Minibinder substitutions against an Emticicia HTH LytTR-type domain

A tyrosine, the only aromatic residue in the site, sits on a strand beside a loop asparagine in the target, an HTH LytTR-type domain-containing protein from Emticicia. The site also includes a pair of glycines, a hydrophobic strand and a lysine-bearing helix. All structures and binding changes here are computed, not measured.

Target: MKTIENANQVSIGGRQKVCPNEVIMLQADVNYSIIHLSDGTKLIVATTLKKLEERFRQFAFIRMNKSYLVNQQFVVEEHENAMKLSNSIIINFSRRRGRNWKERQTL

Starting design, an 86-residue minibinder: QNYSEKELIEIAAKDKSMSAQLFAIFKYVFKNVPRSKLTRDVMVSKSKEFIAILEKKGVISKKRAKELRDRVEAQAEEFSPNDDDD

The two are predicted to dock like this:
């Protein structure tokens, strides 16, 4: 089987691009972002999570809170107000975002 | 996570990849500059301060120091001082 490599690369700043299917999550830390790749590599950029969220909008990423943007592909458990990722990290929704997520699930 | 300056130097020395060294540089910047005072120019100048420390201590070569300065400047092109959306 010829794997269709994700030809859609996303610019993350600093002349770097990533394939969304390699990204477990993006994490905001003050005014910079850490991109956690599936191979354990961490990339760091000065691009804010807000800007990165816009660039990843067409892919299945969920903004959990102001600090985390999570790839649905890597969610292994969905809890009432949290998601567990394949790297065993559990991330909670903010109160507002948790309400919005629940409403979407019932529509 | 708070890293000491010594720990950041150790990170950059142990893992000589561009990613690890940029991580150490940005952690140094955000450790030493309050968020309210962080501008594009301050981010670049403080980053170059740490790069100079790494070069002086022999952690990075002159060539790598130039590569890191160039990457910091490229990163600064998209810098936004505030992103508070929650």
């Amino acid at each position: 089987m010829k794997t269709i490599e994700n030809a859609n690369q996303v610019s993350i700043g600093g002349r770097q691009k990533v394939c969304p299917n390699e990204v477990i999550m993006l994490q905001a830390d003050v005014n910079y972002s850490i991109i956690h790749l599936s191979d354990g590599t961490k990339l760091i950029v000065a691009t804010t999570l807000k800007k990165l969220e816009e660039r990843f909008r067409q892919f299945a990423f969920i903004r959990m809170n102001k600090s985390y943007l999570v790839n649905q592909q890597f969610v292994v458990e969905e809890h009432e107000n949290a998601m567990k990722l394949s790297n065993s990290i559990i991330i909670n929704f903010s109160r507002r975002r948790g309400r919005n997520w629940k409403e979407r699930q019932t529509l | 996570q708070n890293y000491s300056e010594k720990e950041l130097i150790e990170i950059a020395a142990k893992d000589k990849s561009m990613s690890a060294q940029l991580f150490a540089i940005f952690k140094y910047v955000f450790k030493n500059v309050p968020r309210s005072k962080l501008t594009r120019d301050v981010m670049v100048s403080k980053s170059k301060e740490f790069i100079a420390i790494l070069e002086k201590k022999g952690v990075i070569s002159k060539k790598r120091a130039k590569e890191l300065r160039d990457r910091v400047e490229a990163q600064a092109e998209e810098f936004s001082p505030n992103d508070d959306d929650d």

At the start, binder helix 2 lays Phe23, Phe26 and Phe30 across target Ile44, Val45, Asn31 and Tyr32. Helix 4 meets the target's Gly14 loop, and an acidic tail reaches target Arg63, Arg96 and Arg97. Each variant is made from the working design, the best so far, and compared with it. Substitutions always refer to the binder.

1. The predicted grip of the Phe30→Asp, Glu78→Asp, Asp84→Pro variant tightens greatly. In helix 2, Phe30 only rests against target Asn31 and Tyr32, whereas Asp30 hydrogen-bonds to both, which may suit these polar groups better. In helix 4, Asp78 keeps the salt bridge to target Arg55 but trades a hydrogen bond to Thr47 for packing. Pro84 hardly meets the target. Credit cannot be divided, and all three enter the working design.

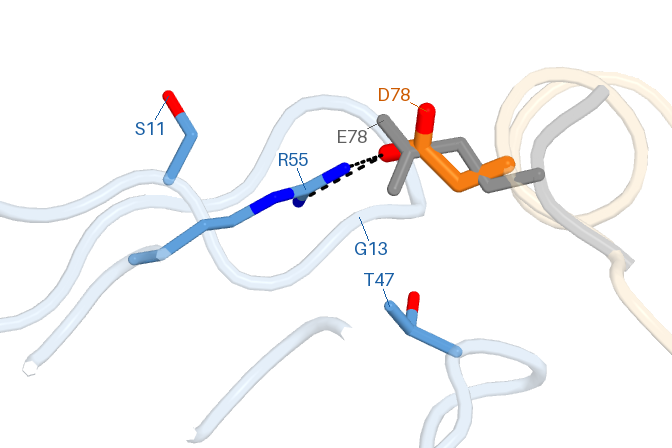
Glu78→Asp near target Thr47 and Arg55, with the old side chain gray, the new one orange and target residues blue. Throughout, dashed lines are the polar contacts of just the one model drawn; the discussion ignores those that don't recur across predictions.

2. Predicted affinity after Ala74→Gln and Gln75→Met: sharply reduced. Gln74 touches target Gly14 and Arg15, as alanine does. Met75 lies against target Ile44 and Val45 but lacks glutamine's hydrogen bonds to the Ile44 and Ala46 backbone. A long nonpolar side chain may fit poorly beside exposed backbone. Neither substitution is kept.

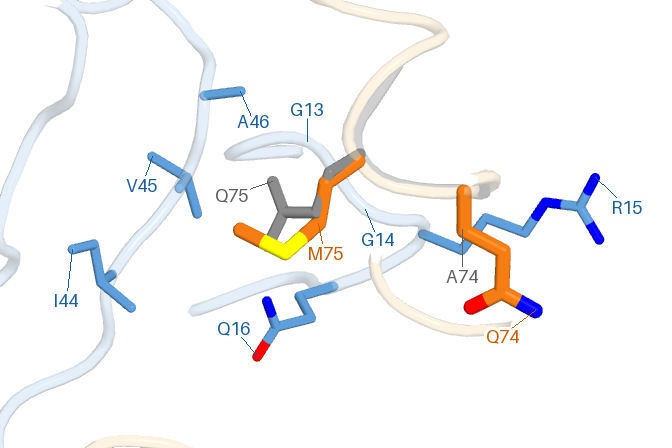
Gln75→Met and Ala74→Gln with target Gly14, Arg15, Ile44 and Val45.

3. The Leu38→Met, Asp78→Arg, Pro81→Ser variant seems, in the model, to bind far less strongly than the working design. No reliable pose emerges, so its contacts are unknown. Arginine replaces an aspartate paired with target Arg55, making charge repulsion plausible, though Leu38's contact with target Asn31 is also at stake. The variant is dropped.

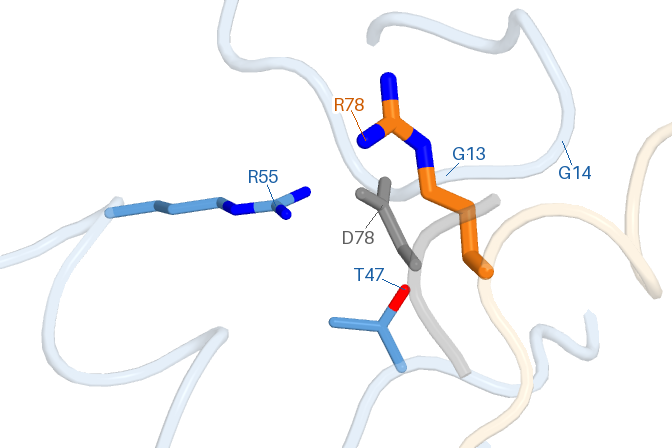
Asp78→Arg with target Gly14, Thr47 and Arg55.

4. With Leu22→Met, Asp30→Glu and Gln75→Met, the modelled grip loosens greatly. Glu30 only grazes target Val30 and Asn31, losing aspartate's hydrogen bonds, perhaps because the extra methylene misplaces the carboxylate. Met75 again offers packing alone, and position 22 stays marginal. Binder Phe79 also leaves target Asn31 and Tyr32. The working design stands.

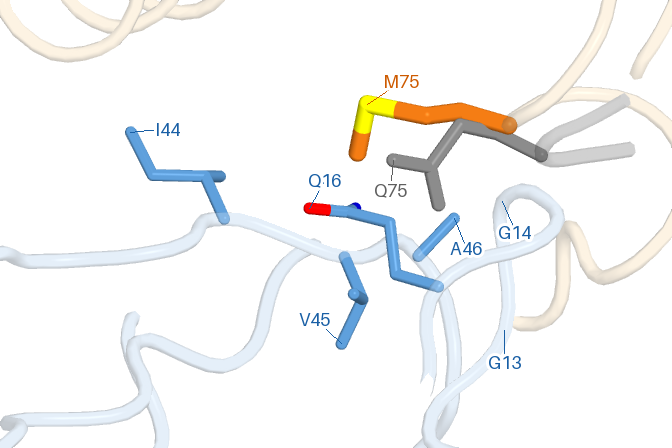
Gln75→Met with target Gly14, Ile44 and Val45.

5. Computed affinity after Pro81→Phe and Pro84→Gly: reduced. Neither tail position has much target contact before or after, yet binder Asp78 loses target Thr47, and binder Phe79 loses target Asn31 and Tyr32. The prolines may help indirectly by restricting the tail's backbone, and both stay.

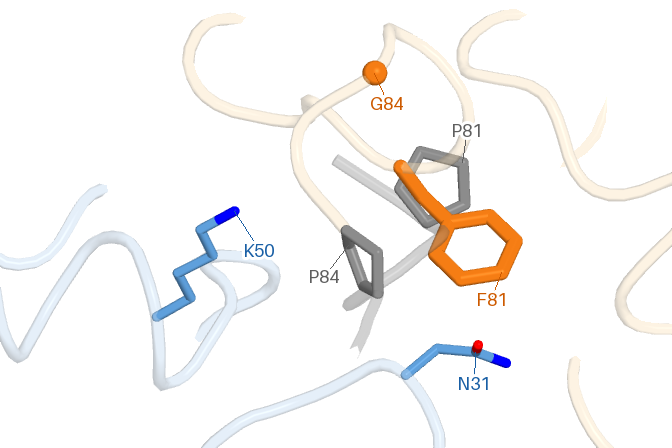
Pro81→Phe and Pro84→Gly with target Asn31 and Lys50.

6. The Arg35→Lys, Arg71→Ile, Asp85→Asn variant is predicted to bind about as strongly as the working design. Where Asp85 leans on target Lys66, Asn85 meets target Ala28 and hydrogen-bonds to the Val30 and Leu49 backbone and to Arg63. Lys35 bonds to target Asn31, while Ile71 loses arginine's faint contacts. The added bonds bring no net gain, which the contacts do not explain. Nothing is kept.

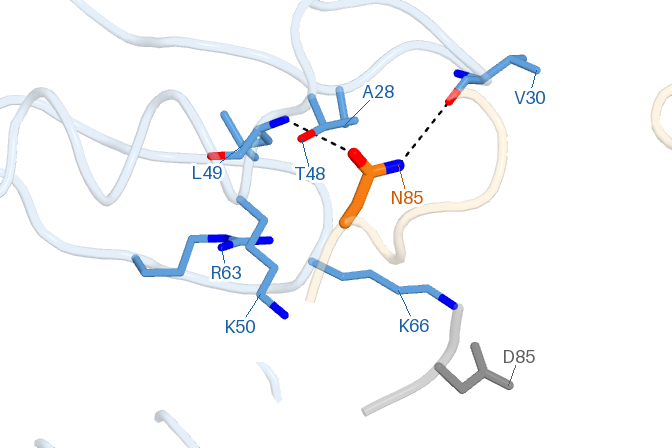
Asp85→Asn with target Ala28, Val30, Leu49 and Arg63, the old binder laid onto the new pose.

7. The expected grip of the Glu77→Ser, Ser80→Gln, Asp86→Val variant loosens. Two salt bridges disappear, from Glu77 to target Arg15 and from Asp86 to target Arg97, while position 80 remains peripheral. Removing acids that face basic residues probably outweighs the packing gained along binder helix 2. The variant is set aside.

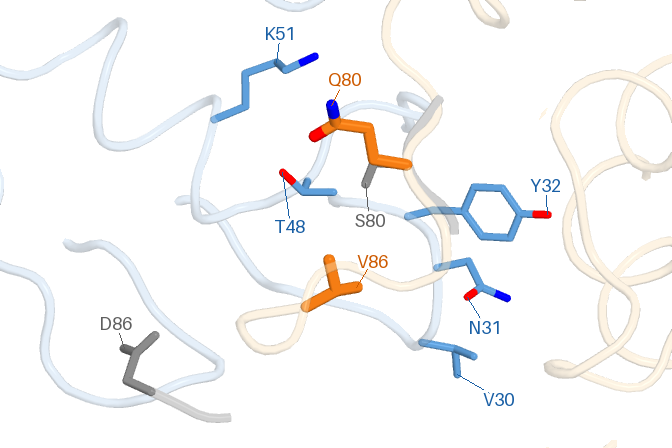
Asp86→Val and Ser80→Gln with target Asn31, Thr48 and Lys51, the old binder laid onto the new pose.

8. Predicted affinity after Ala13→Arg, Gln75→Thr and Asp85→Asn: improved. Asn85 leaves target Lys66 to settle among Ala28, Val30 and Thr48, hydrogen-bonding to target Ser33 and the backbone of Val30, Tyr32 and Leu49. Unlike aspartate, its amide can donate to backbone carbonyls. The compact Thr75 gives up glutamine's hydrogen bonds and rests on target Val45 and Ala46. Arg13, in helix 1, makes no lasting contact. Asn85 also appears in variant 6 without a gain, so its value may depend on its companions. All three are carried forward.

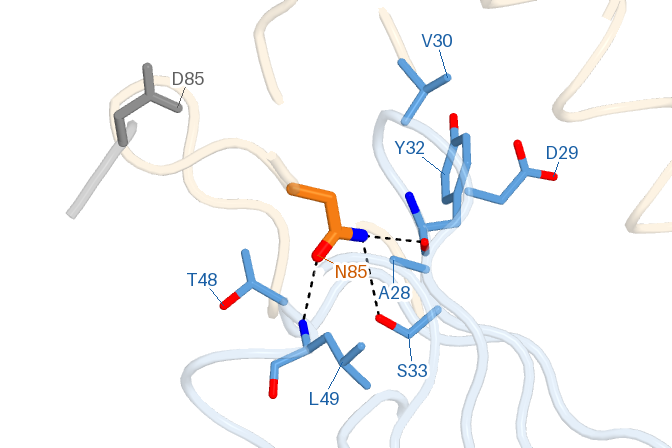
Asp85→Asn with target Ala28, Tyr32, Ser33 and Leu49, the old binder laid onto the new pose.

9. The Arg71→Thr, Thr75→Tyr, Asp83→Gln variant seems, by prediction, to bind much less strongly. Tyr75 adds contacts with target Gly13 and Gly14 and hydrogen bonds to Gln16 and the Ile44 backbone. Thr71, however, loses arginine's hold on target Gly14 and Gln16, and binder Phe79 leaves target Asn31. Gln83 remains marginal. Despite its many contacts, the ring may be too bulky for helix 4 to seat well. None is retained.

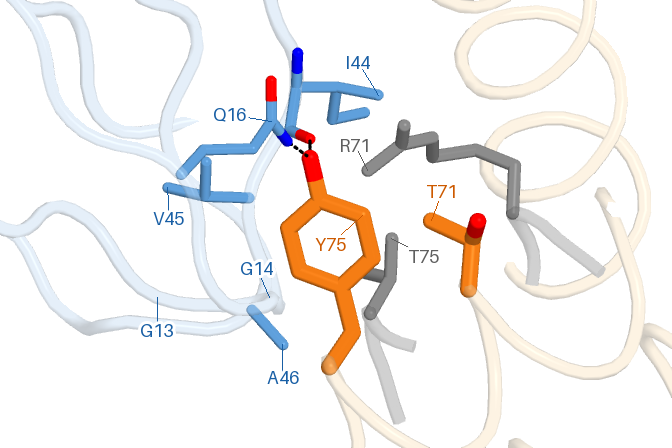
Thr75→Tyr and Arg71→Thr with target Gly14, Gln16, Ile44 and Val45.

10. After Arg35→Lys, Asp78→Pro and Asn85→Glu, the computed grip loosens drastically. The model cannot place this binder with confidence. In the working design, Asp78 now hydrogen-bonds to the backbone of target Gly14. Proline would remove that bond and could distort helix 4, while glutamate cannot supply Asn85's side-chain donor. The working design is unchanged.

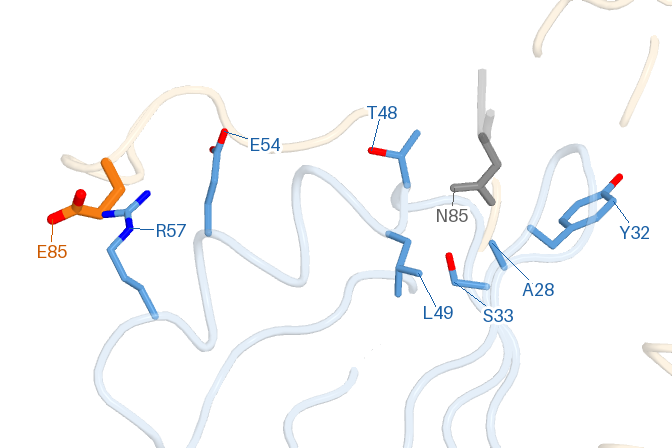
Asn85→Glu with target Tyr32, Ser33 and Leu49, the variant laid onto the earlier design's pose.

11. Modelled affinity after Arg35→Met, Ala74→Asn and Phe79→Ile: greatly reduced. Target Asn31 loses two partners from binder loops, the Arg35 hydrogen bond and the Phe79 ring, with Ile79 reaching only target Ala46. Asn74 adds bulk without new partners. Uncovering Asn31 is a plausible cause, and the variant is discarded.

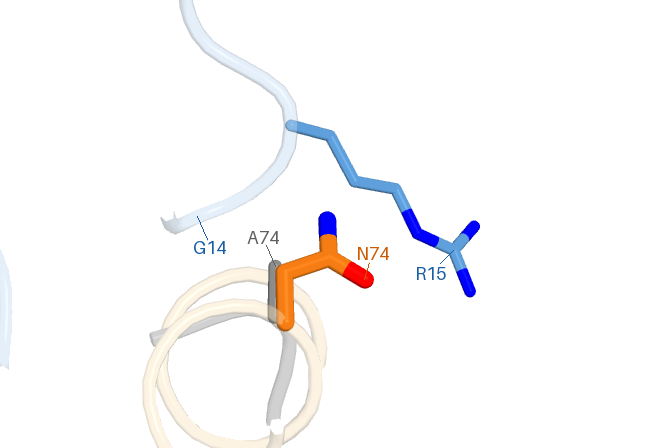
Ala74→Asn with target Gly14 and Arg15.

12. The Ser80→Asp, Asp83→Glu variant is predicted to bind more strongly than the working design. Asp83 only brushes target Thr48 and Lys51, but the longer Glu83 lies against both, hydrogen-bonding to the threonine and forming a salt bridge with the lysine. Asp80 scarcely reaches that lysine, though its charge may help. Glutamate's reach is the likelier explanation, but it is not tested alone. Both join the working design.

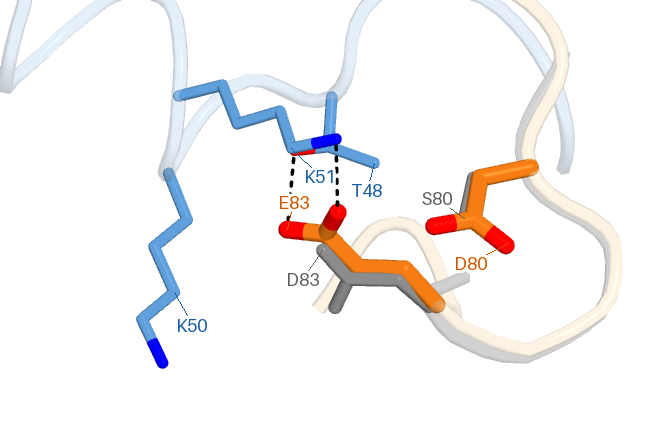
Asp83→Glu and Ser80→Asp with target Thr48, Lys50 and Lys51.

13. The predicted grip of the Phe23→Tyr, Lys27→Phe variant loosens. Tyr23 gains packing against target Ile34, but Phe27 cannot replace the salt bridge from Lys27 to target Asp29. That charge pair probably matters more than the added aromatic contact. Neither substitution is adopted.

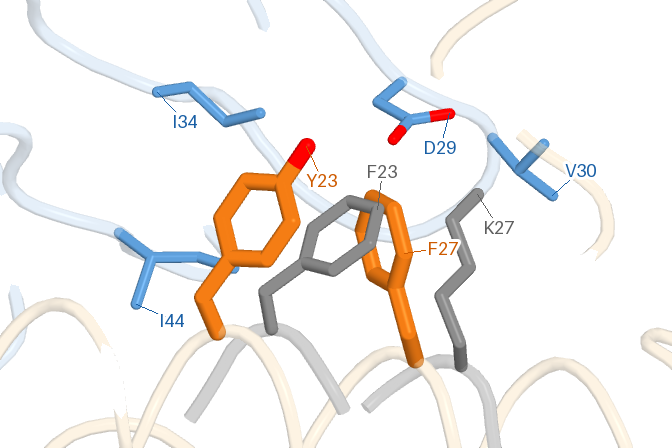
Phe23→Tyr and Lys27→Phe with target Asp29, Ile34 and Ile44.

14. Expected affinity after Asp30→Phe, Ala74→Gln and Asn85→His: sharply reduced. Phe30 touches target Asn31 without aspartate's hydrogen bond, and binder Arg35 loses its bond there too. His85 forfeits the bonds to target Tyr32, Ser33 and Leu49, perhaps because its ring does not fit where the amide does. Gln74 finds no new partner. The variant is dropped.

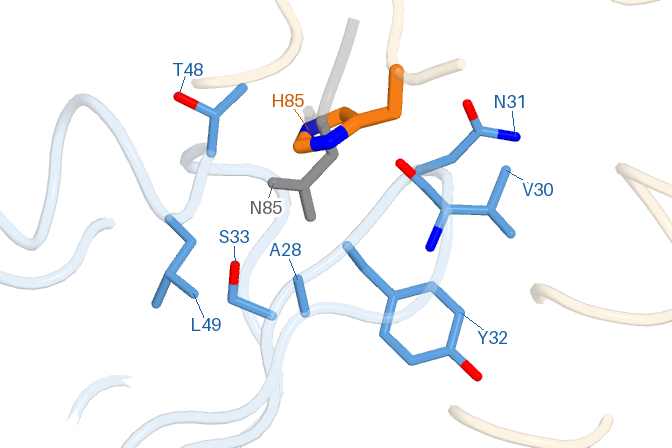
Asn85→His with target Asn31, Tyr32, Ser33 and Leu49.

15. In the model, the Phe26→Tyr, Ala74→Gly, Pro84→Gly variant seems to bind less strongly. Tyr26 keeps phenylalanine's contacts with target Tyr32 and Ile44. Without the methyl group, Gly74 only skims target Gly14 and Arg15, and next to Gly84, Asn85 trades its bond to target Ser33 for one to the Val30 backbone. The glycines may make helix and tail too flexible. Nothing carries forward.

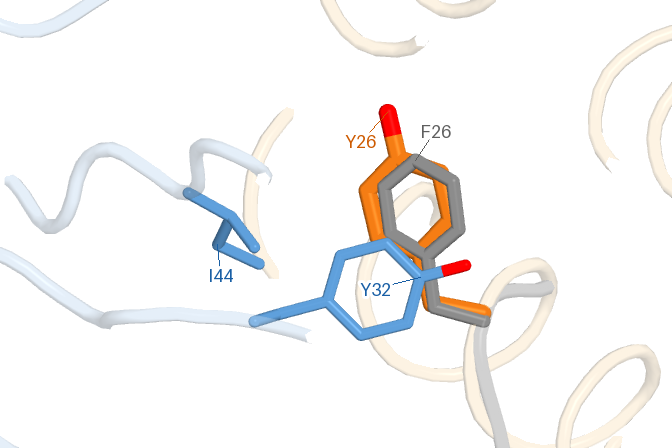
Phe26→Tyr with target Tyr32 and Ile44.

16. With Phe26→Tyr, Lys27→Glu and Asp78→Asn, the modelled grip loosens greatly. No dependable pose is available to inspect. Judging from the old contacts, Glu27 would face the like-charged target Asp29, and Asn78 would remove the charge beside the target's Gly14 backbone. Either could contribute, and the working design stands.

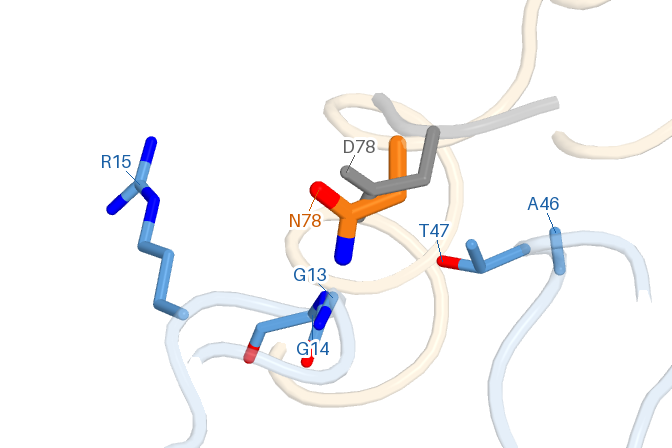
Asp78→Asn with target Gly13, Gly14 and Ala46, the variant laid onto the earlier design's pose.

17. Computed affinity after Ala74→Met, Glu77→Asp and Asp80→Asn: reduced. Asp77 keeps the charge but loses the salt bridge to target Arg15, apparently for lack of reach. Met74 meets the same residues as alanine, and Asn80 loses a faint contact with target Lys51. The variant is not kept.

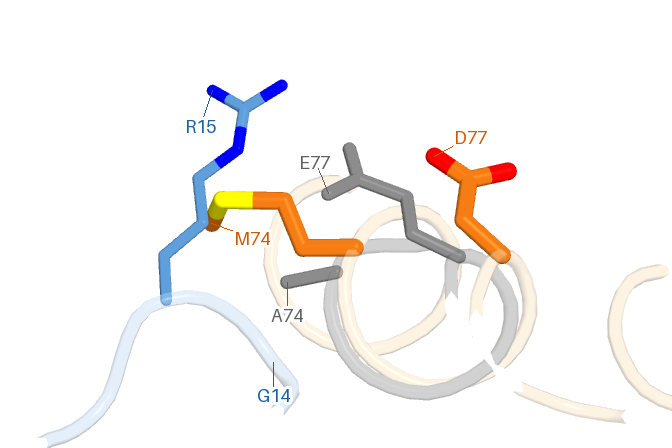
Ala74→Met and Glu77→Asp with target Gly14 and Arg15.

18. The Asp30→Glu, Arg71→Gln, Thr75→Asp variant is expected to bind less strongly than the working design. Glu30 again misses the hydrogen bond to target Asn31. Asp75 loses threonine's packing against target Val45 and Ala46, where a charge is probably costly to bury. Gln71 exchanges contact with target Gln16 for a bond to the Gly14 backbone. All three are set aside.

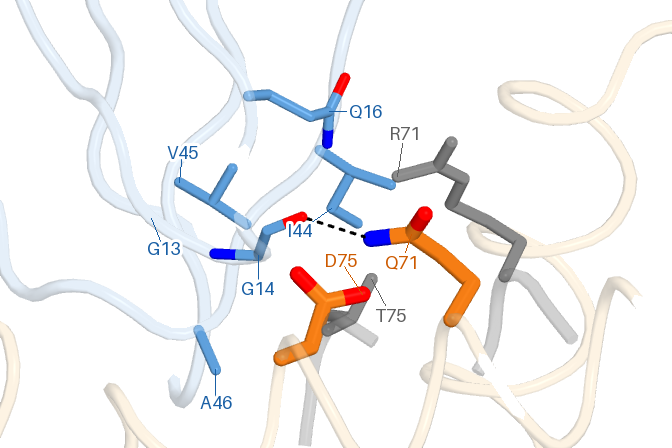
Thr75→Asp and Arg71→Gln with target Gly14, Gln16, Val45 and Ala46.

19. The predicted grip of the Asp78→Ile, Phe79→Lys variant loosens drastically. Its placement is too uncertain to assign contacts. Isoleucine cannot make aspartate's hydrogen bond to target Gly14, and lysine puts a flexible, charged chain where a ring covers target Asn31 and Ala46. Both losses may matter, and neither substitution is kept.

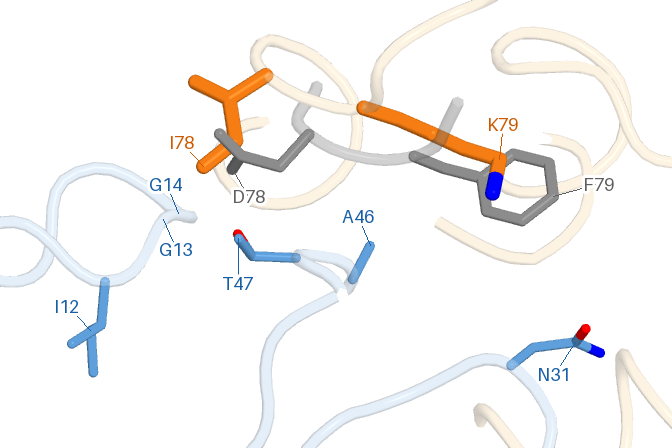
Asp78→Ile and Phe79→Lys with target Gly14, Asn31 and Ala46.

The best design overall is variant 12, predicted to bind far more strongly than the start. It carries Ala13→Arg, Phe30→Asp, Gln75→Thr, Glu78→Asp, Ser80→Asp, Asp83→Glu, Asp84→Pro and Asp85→Asn.

Final design: QNYSEKELIEIARKDKSMSAQLFAIFKYVDKNVPRSKLTRDVMVSKSKEFIAILEKKGVISKKRAKELRDRVEATAEDFDPNEPND

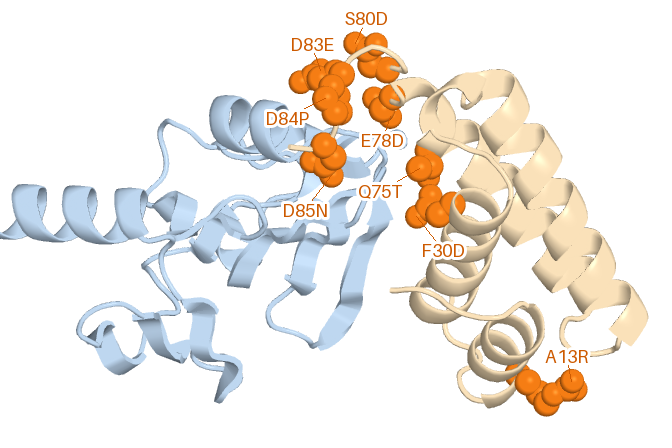
The final complex, with the target pale blue, the binder pale orange and side chains that differ from the start as orange spheres.

Because substitutions always come in groups, preferences at single positions are inferences. Against the target's glycine loop and its Val45 and Ala46, the predictions favor compact residues on helix 4: Ala74, Thr75 and Asp78. Around target Asn31 and Tyr32, they favor hydrogen bonds from binder Asp30 and Arg35, flanked by the rings of Phe26 and Phe79. In the tail, they favor prolines at 81 and 84 and a small amide at 85 that can bond to target Ser33 and nearby backbone. Charges fare best with enough length to reach their partners: binder Lys27, Glu77 and Glu83 pair with target Asp29, Arg15 and Lys51, respectively.

The predictions disfavor variants that put glycine or larger residues at 74, methionine, tyrosine or aspartate at 75, glutamate or phenylalanine at 30, or glutamate or histidine at 85, as well as those that break these salt bridges. The most consistent warning is at 78, where every variant that replaces the aspartate is left without a reliable predicted pose.